Designing a minibinder against archaeal translation initiation factor 1A

A tryptophan on an arginine-rich loop is the landmark of this site on archaeal translation initiation factor 1A. The binder is a helical miniprotein of 93 residues. Every structure here is predicted, and every verdict on binding is computed from those models rather than measured.

Target sequence: MKIRIPKEGEILGEVIGMMGGSRVQVKCSDGKERLCRIPGNIRRFIWVREGDVVVVEPWEIDGDRKGDVKWRYTKVQADWLRRKGYYKD

Starting binder: SNVGALLERLEALINELAAMVKNGEKDDALIDSVFDQIKNVMFKLDDRMEGRYLSADEIDDIQTLLQKSKTVKSFVKRAQEVLAFMQQAVANQ

Modelled complex:
Amino acid sequence: MKIRIPKEGEILGEVIGMMGGSRVQVKCSDGKERLCRIPGNIRRFIWVREGDVVVVEPWEIDGDRKGDVKWRYTKVQADWLRRKGYYKD
Amino acid sequence: SNVGALLERLEALINELAAMVKNGEKDDALIDSVFDQIKNVMFKLDDRMEGRYLSADEIDDIQTLLQKSKTVKSFVKRAQEVLAFMQQAVANQ
């Protein structure tokens, strides 16, 4: 199983609310909650639910509060990330 | 809804999306509506089939396969494969 590791500038978080309009509230591993969007070029194929672990790229401006979802992990992948220490919730 | 009904719905939605690809559909709102319906059916199927018809690893493989799609055409092909796999898993019970 090959699991995407967050790149420089990316952070992991858990989806804590579905906000409509391809927006989700994410509790990130740095302790900040961000209102995130799923960019249009990946929106058709990245399907998120509350409780999912996602990759977030904070915005350049207002990045403590806003970001883009870049990837979503399956349950198996999220469990692996926790076991390996890549993700603390 | 039972798994059989969900699979029939999934097949109909995939066929609709396939027709859109064949016909060169350009209305993103129409295409997105079909994707949203497929997503909702797939969430229900994943929830109902895990542990009964499919293992957690098989659900993981399905989700990963679909998520890696880059075009609607490639998604349709992958979704057809997923549908066949799920239908076979139910038939094997």

In the starting model, binder helix 2 lies along the target loop from Arg44 to Arg49, which includes Phe45 and the tryptophan, Trp47. Binder helix 3 meets the target from Trp71 to Gln77. Each candidate is made from, and compared with, the best design so far, called the parent.

M42H/S69L replaces Met42 in helix 2, which rests against target Trp47, and loop residue Ser69, which touches target Phe45. In this variant, predicted recognition of the target is far poorer. No reliable binding pose emerges. Histidine may be too polar and rigid beside the indole, or leucine too bulky for the loop, but their effects cannot be separated.

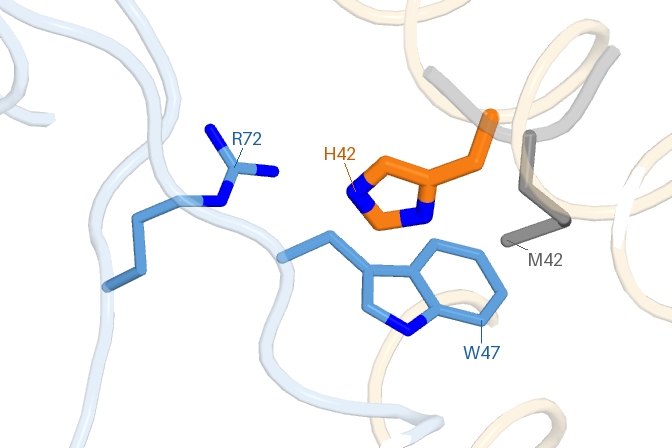
M42H near target Trp47 and Arg72, with the parent overlaid on the new pose, the old side chain gray, the new one orange and target residues blue. The close-ups each come from a single predicted structure, whose polar contacts are dashed; only those that persist from model to model count as bonds in the text.

F43Y adds a hydroxyl to a helix 2 ring that lies against target Trp47 and Arg49. The variant is predicted to be affinity-lowering. Tyrosine keeps both contacts and adds a hydrogen bond to the backbone of target Val48, which perhaps fails to repay the cost of stripping water from the hydroxyl.

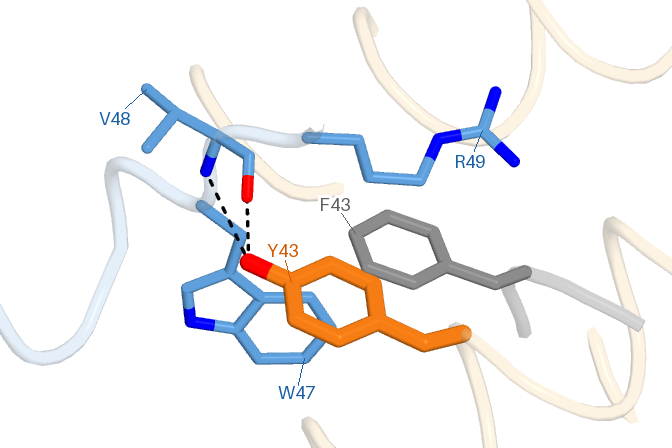
F43Y with target Trp47, Val48 and Arg49.

I31W/Q67E changes Ile31, which touches target Arg44 from helix 2, and Gln67 in helix 3, which contacts target Ile46 and Trp71 and hydrogen-bonds to the side chain and backbone of Arg72. Placed in the parent, the pair shifts modelled binding very unfavorably. Trp31 still touches Arg44, while Glu67 trades the glutamine's contacts for a salt bridge to Arg72. Binder Asp32 and Gln63 gain contacts, but Asp60 and Ser69 lose some. Losing the glutamine's network is a plausible cause, though the bulky tryptophan may contribute.

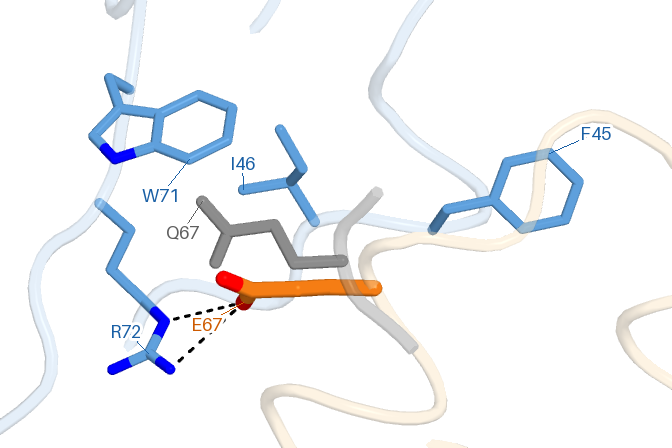
Q67E with target Phe45, Ile46, Trp71 and Arg72.

A5Q/K39R alters Ala5 in helix 1, which has no stable target contact, and Lys39 in helix 2, which leans on target Trp47. Predicted recognition is intact, and the parent stays. Gln5 remains uninvolved and Arg39 keeps the contact, suggesting that either long side chain can cover the indole.

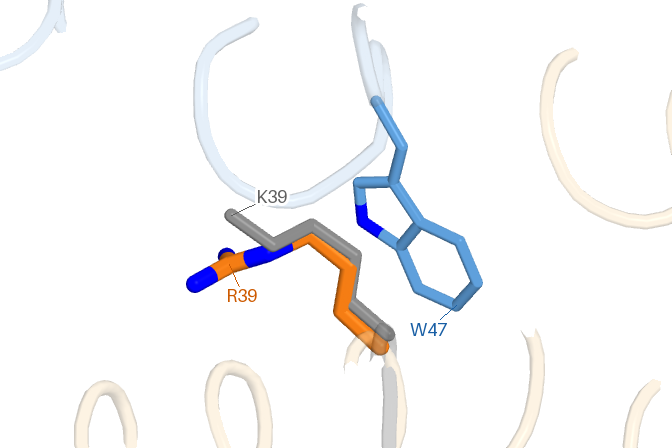
K39R beside target Trp47.

F43D puts a short acid in place of the ring touching target Trp47 and Arg49. The variant is computed to be strongly affinity-lowering. Asp43 touches Arg49 but loses Trp47, and the salt bridge from binder Asp47 to Arg49 disappears too. A complementary charge apparently cannot substitute for the ring's broad surface.

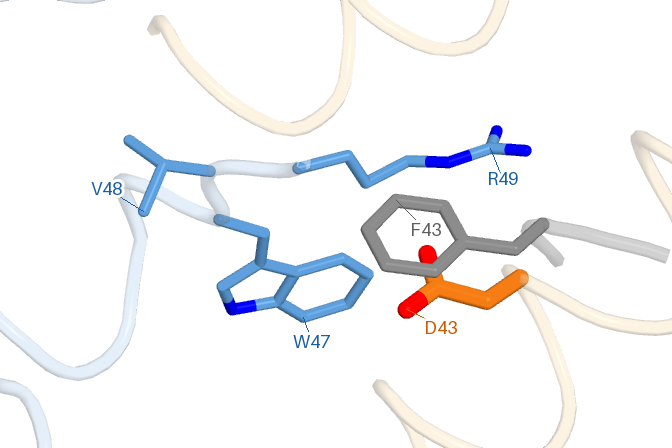
F43D with target Trp47, Val48 and Arg49.

D47E/E50W replaces Asp47, the helix 2 salt-bridge partner of target Arg49, and loop residue Glu50, which grazes target Lys75. Together they shift predicted binding unfavorably. Neither new residue holds a lasting contact. Glutamate keeps the charge yet loses the bridge, so length may matter, although Trp50 could share responsibility.

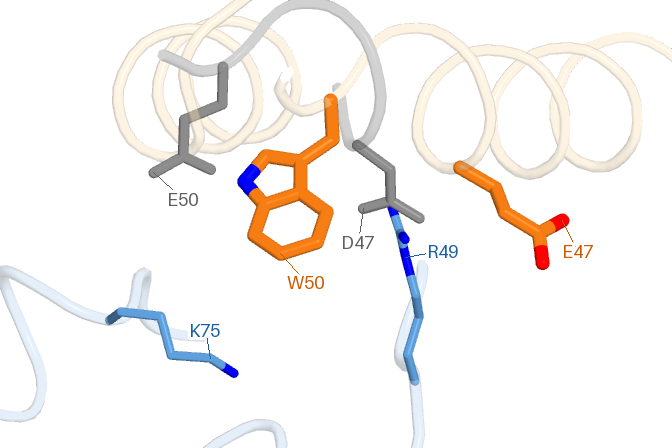
D47E/E50W with target Arg49 and Lys75.

V72Y enlarges a helix 4 valine that lightly brushes target Arg44 and Phe45. Modelled recognition is much poorer. The binder can no longer be placed with confidence, possibly because there is no room for a ring here.

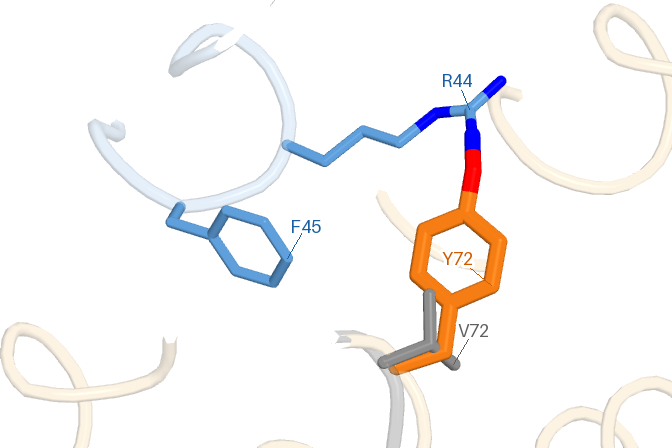
V72Y with target Arg44 and Phe45.

F35W/F43K changes two helix 2 rings: Phe35, against target Arg44 and Phe45, and Phe43, against target Trp47 and Arg49. Predicted affinity falls sharply. The pose is too uncertain to read contacts from. Lysine may repel Arg49 and tryptophan may crowd the loop, but neither is tested alone.

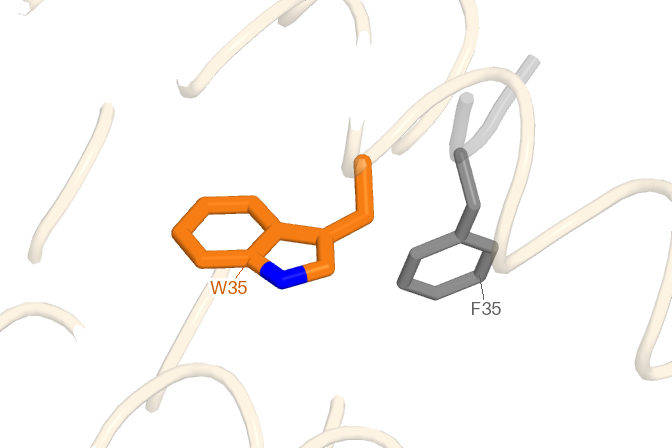
F35W with the parent overlaid on the new pose and no target residue near enough to draw.

D47L swaps the aspartate paired with target Arg49 for a nonpolar residue. In the parent, it shifts computed binding unfavorably. Leucine makes no persistent contact, so the missing salt bridge is the likely cost.

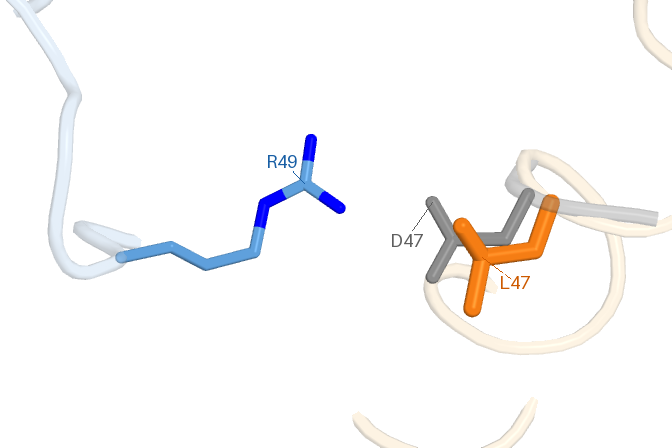
D47L near target Arg49.

K26E/T71D changes two binder loop residues: Lys26, without a stable target contact, and Thr71, which just reaches target Phe45. Predicted recognition is better, and this candidate becomes the parent. Contacts at both positions are unchanged and do not explain the gain. Extra negative charge may attract the arginine-rich site from a distance, though neither replacement can be credited alone.

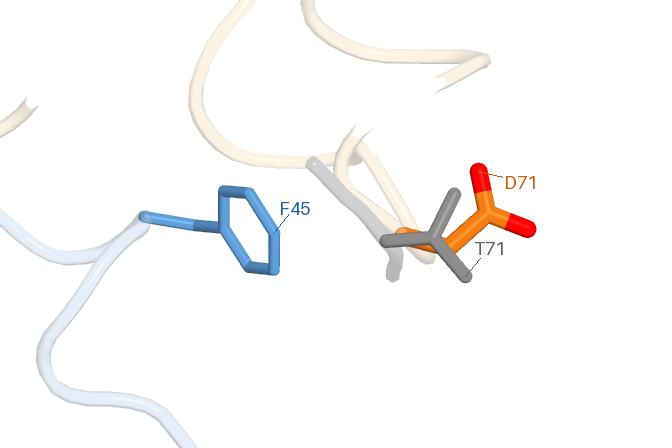
T71D near target Phe45.

D60T replaces a helix 3 aspartate that hydrogen-bonds to target Thr74 and sits against both it and Val76. The variant is predicted to be affinity-enhancing and is carried forward. Thr60 keeps those contacts and adds target Met1 and Gln77, while binder Asp32 gains a salt bridge to target Arg43. Threonine probably suits this partly nonpolar patch because it offers a hydroxyl and a methyl group without burying a charge.

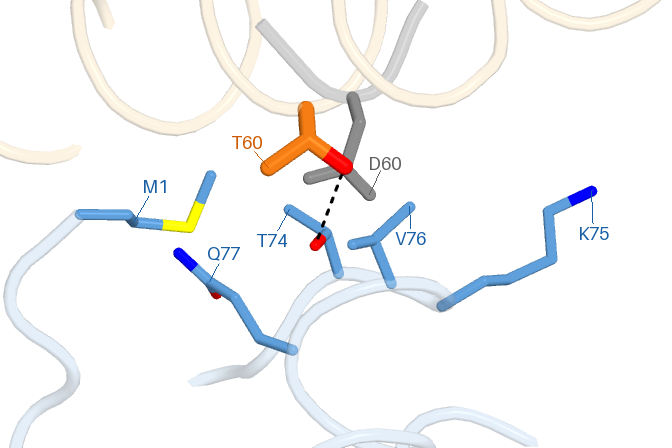
D60T with target Met1, Thr74, Lys75, Val76 and Gln77.

F35L/L66Y alters Phe35, against target Arg44 and Phe45, and Leu66 in helix 3, against target Trp47. The pair shifts modelled binding strongly for the worse. Both new residues keep their partners, but binder Ile31 loses target Arg44 and binder Thr60 loses target Val76. Shrinking one side chain while enlarging the other may disturb how the helices sit.

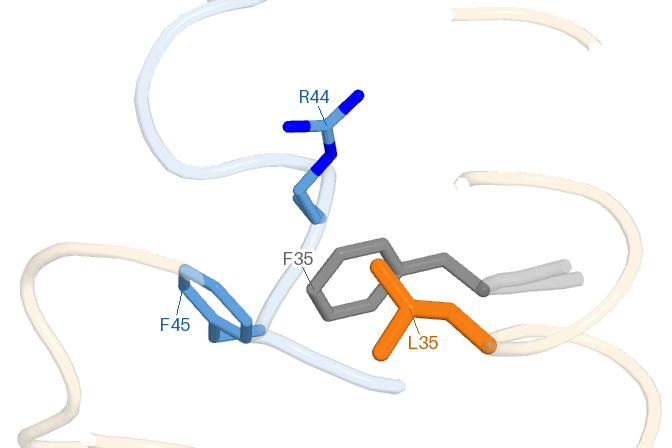
F35L with target Arg44 and Phe45.

T64I replaces a helix 3 threonine hydrogen-bonded to target Gln77. Predicted recognition is about the same, so the parent is kept. Ile64 lies against target Thr74 and Gln77, while binder Thr60 loses touch with Gln77. The new packing seems to offset what is lost.

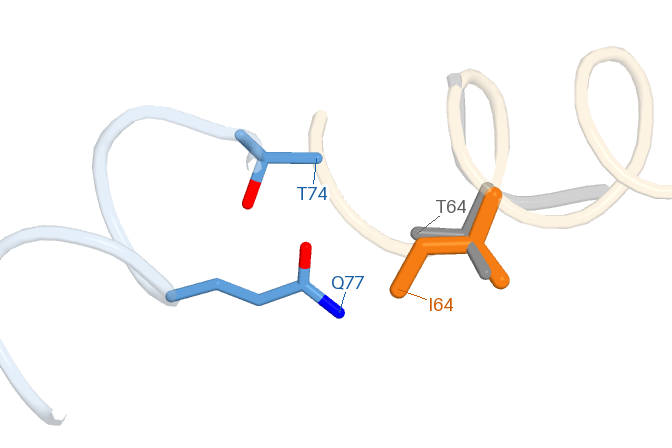
T64I with target Thr74 and Gln77.

D47N turns the aspartate bridging to target Arg49 into a neutral amide. The variant is computed to be affinity-lowering. Asn47 only skims Arg49 despite its similar shape, which suggests that the charge itself matters.

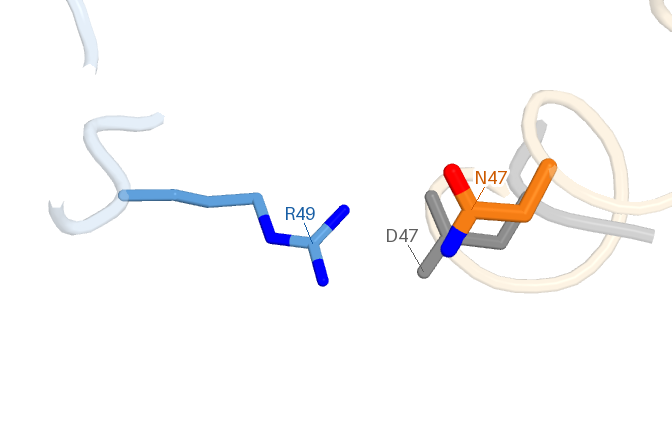
D47N near target Arg49.

K68E reverses the charge of a helix 3 lysine in marginal contact with target Trp71. It leaves predicted binding about where it was and is not adopted. Glu68 settles against Trp71, apparently with little net benefit.

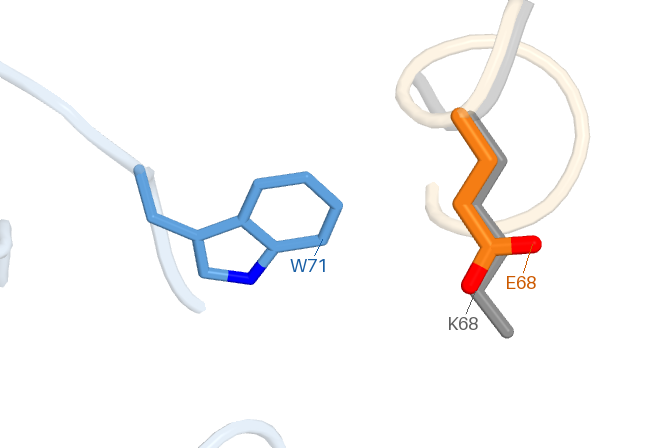
K68E beside target Trp71.

K39R, now alone, replaces the lysine lying on target Trp47. Modelled recognition is again intact, and the parent stays. Arginine preserves the contact, consistent with the two residues being interchangeable here.

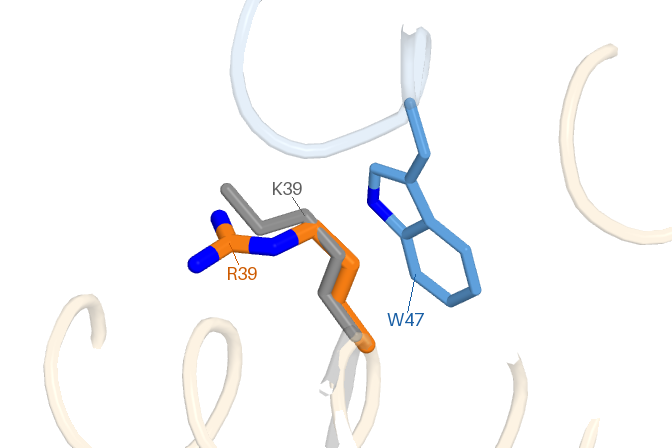
K39R beside target Trp47.

D57Y/S69M changes Asp57 in helix 3, which grazes target Val76, and Ser69, against target Phe45. The variant is predicted to be severely affinity-lowering. It has no dependable pose. Both candidates that enlarge Ser69 behave this way, hinting at limited space, but each carries another replacement.

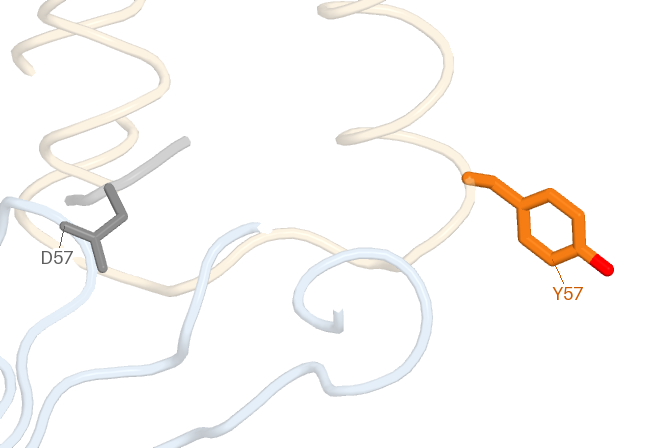
D57Y with the parent overlaid on the new pose and no target residue near enough to draw.

F35D/Q67V replaces the ring against target Arg44 and Phe45 and the glutamine engaging target Ile46, Trp71 and Arg72. Placed in the parent, the pair shifts expected binding very unfavorably. The model gives no trustworthy placement. Aspartate lacks the ring's surface and valine cannot make side-chain hydrogen bonds, so either could be responsible.

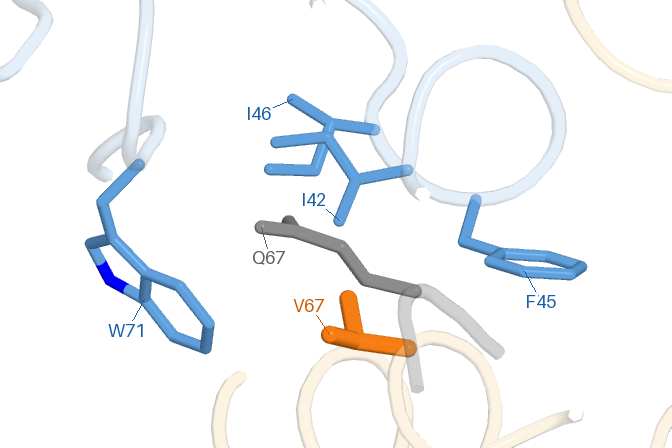
Q67V with target Ile42, Phe45, Ile46 and Trp71, the parent overlaid on the new pose.

The best design overall is K26E/D60T/T71D, predicted to bind far better than the start.

Final binder: SNVGALLERLEALINELAAMVKNGEEDDALIDSVFDQIKNVMFKLDDRMEGRYLSADEITDIQTLLQKSKDVKSFVKRAQEVLAFMQQAVANQ

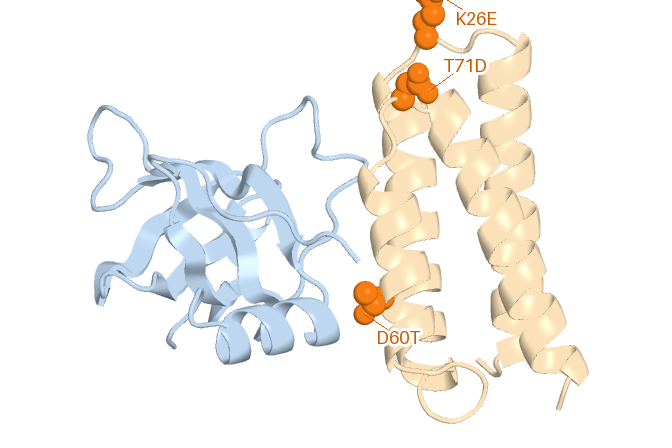
The final complex, with the target pale blue, the binder pale orange and side chains that differ from the start as orange spheres.

The predictions favor a binder that surrounds target Trp47 with nonpolar surface, supplied here by Ile38, Met42, Phe43, Leu66, Phe75 and the long chain of lysine or arginine at 39. Phenylalanine is preferred to tyrosine or aspartate at binder position 43. Binder Phe35 covers target Arg44 and Phe45, and binder Gln67 hydrogen-bonds to target Arg72. Both look worth keeping, as does the small Ser69, although all three are only changed in pairs.

Around that core, the models favor acids facing the target's arginines: binder Asp28 and Asp32 toward Arg44, Asp32 also toward Arg43, and specifically aspartate at 47 toward Arg49. They also favor the acidic pair at binder positions 26 and 71, and threonine at 60, while positions 64 and 68 tolerate the replacements tried. They argue against a large ring at binder position 72, neutralizing Asp47, and trading close packing for a charge merely because an arginine is nearby.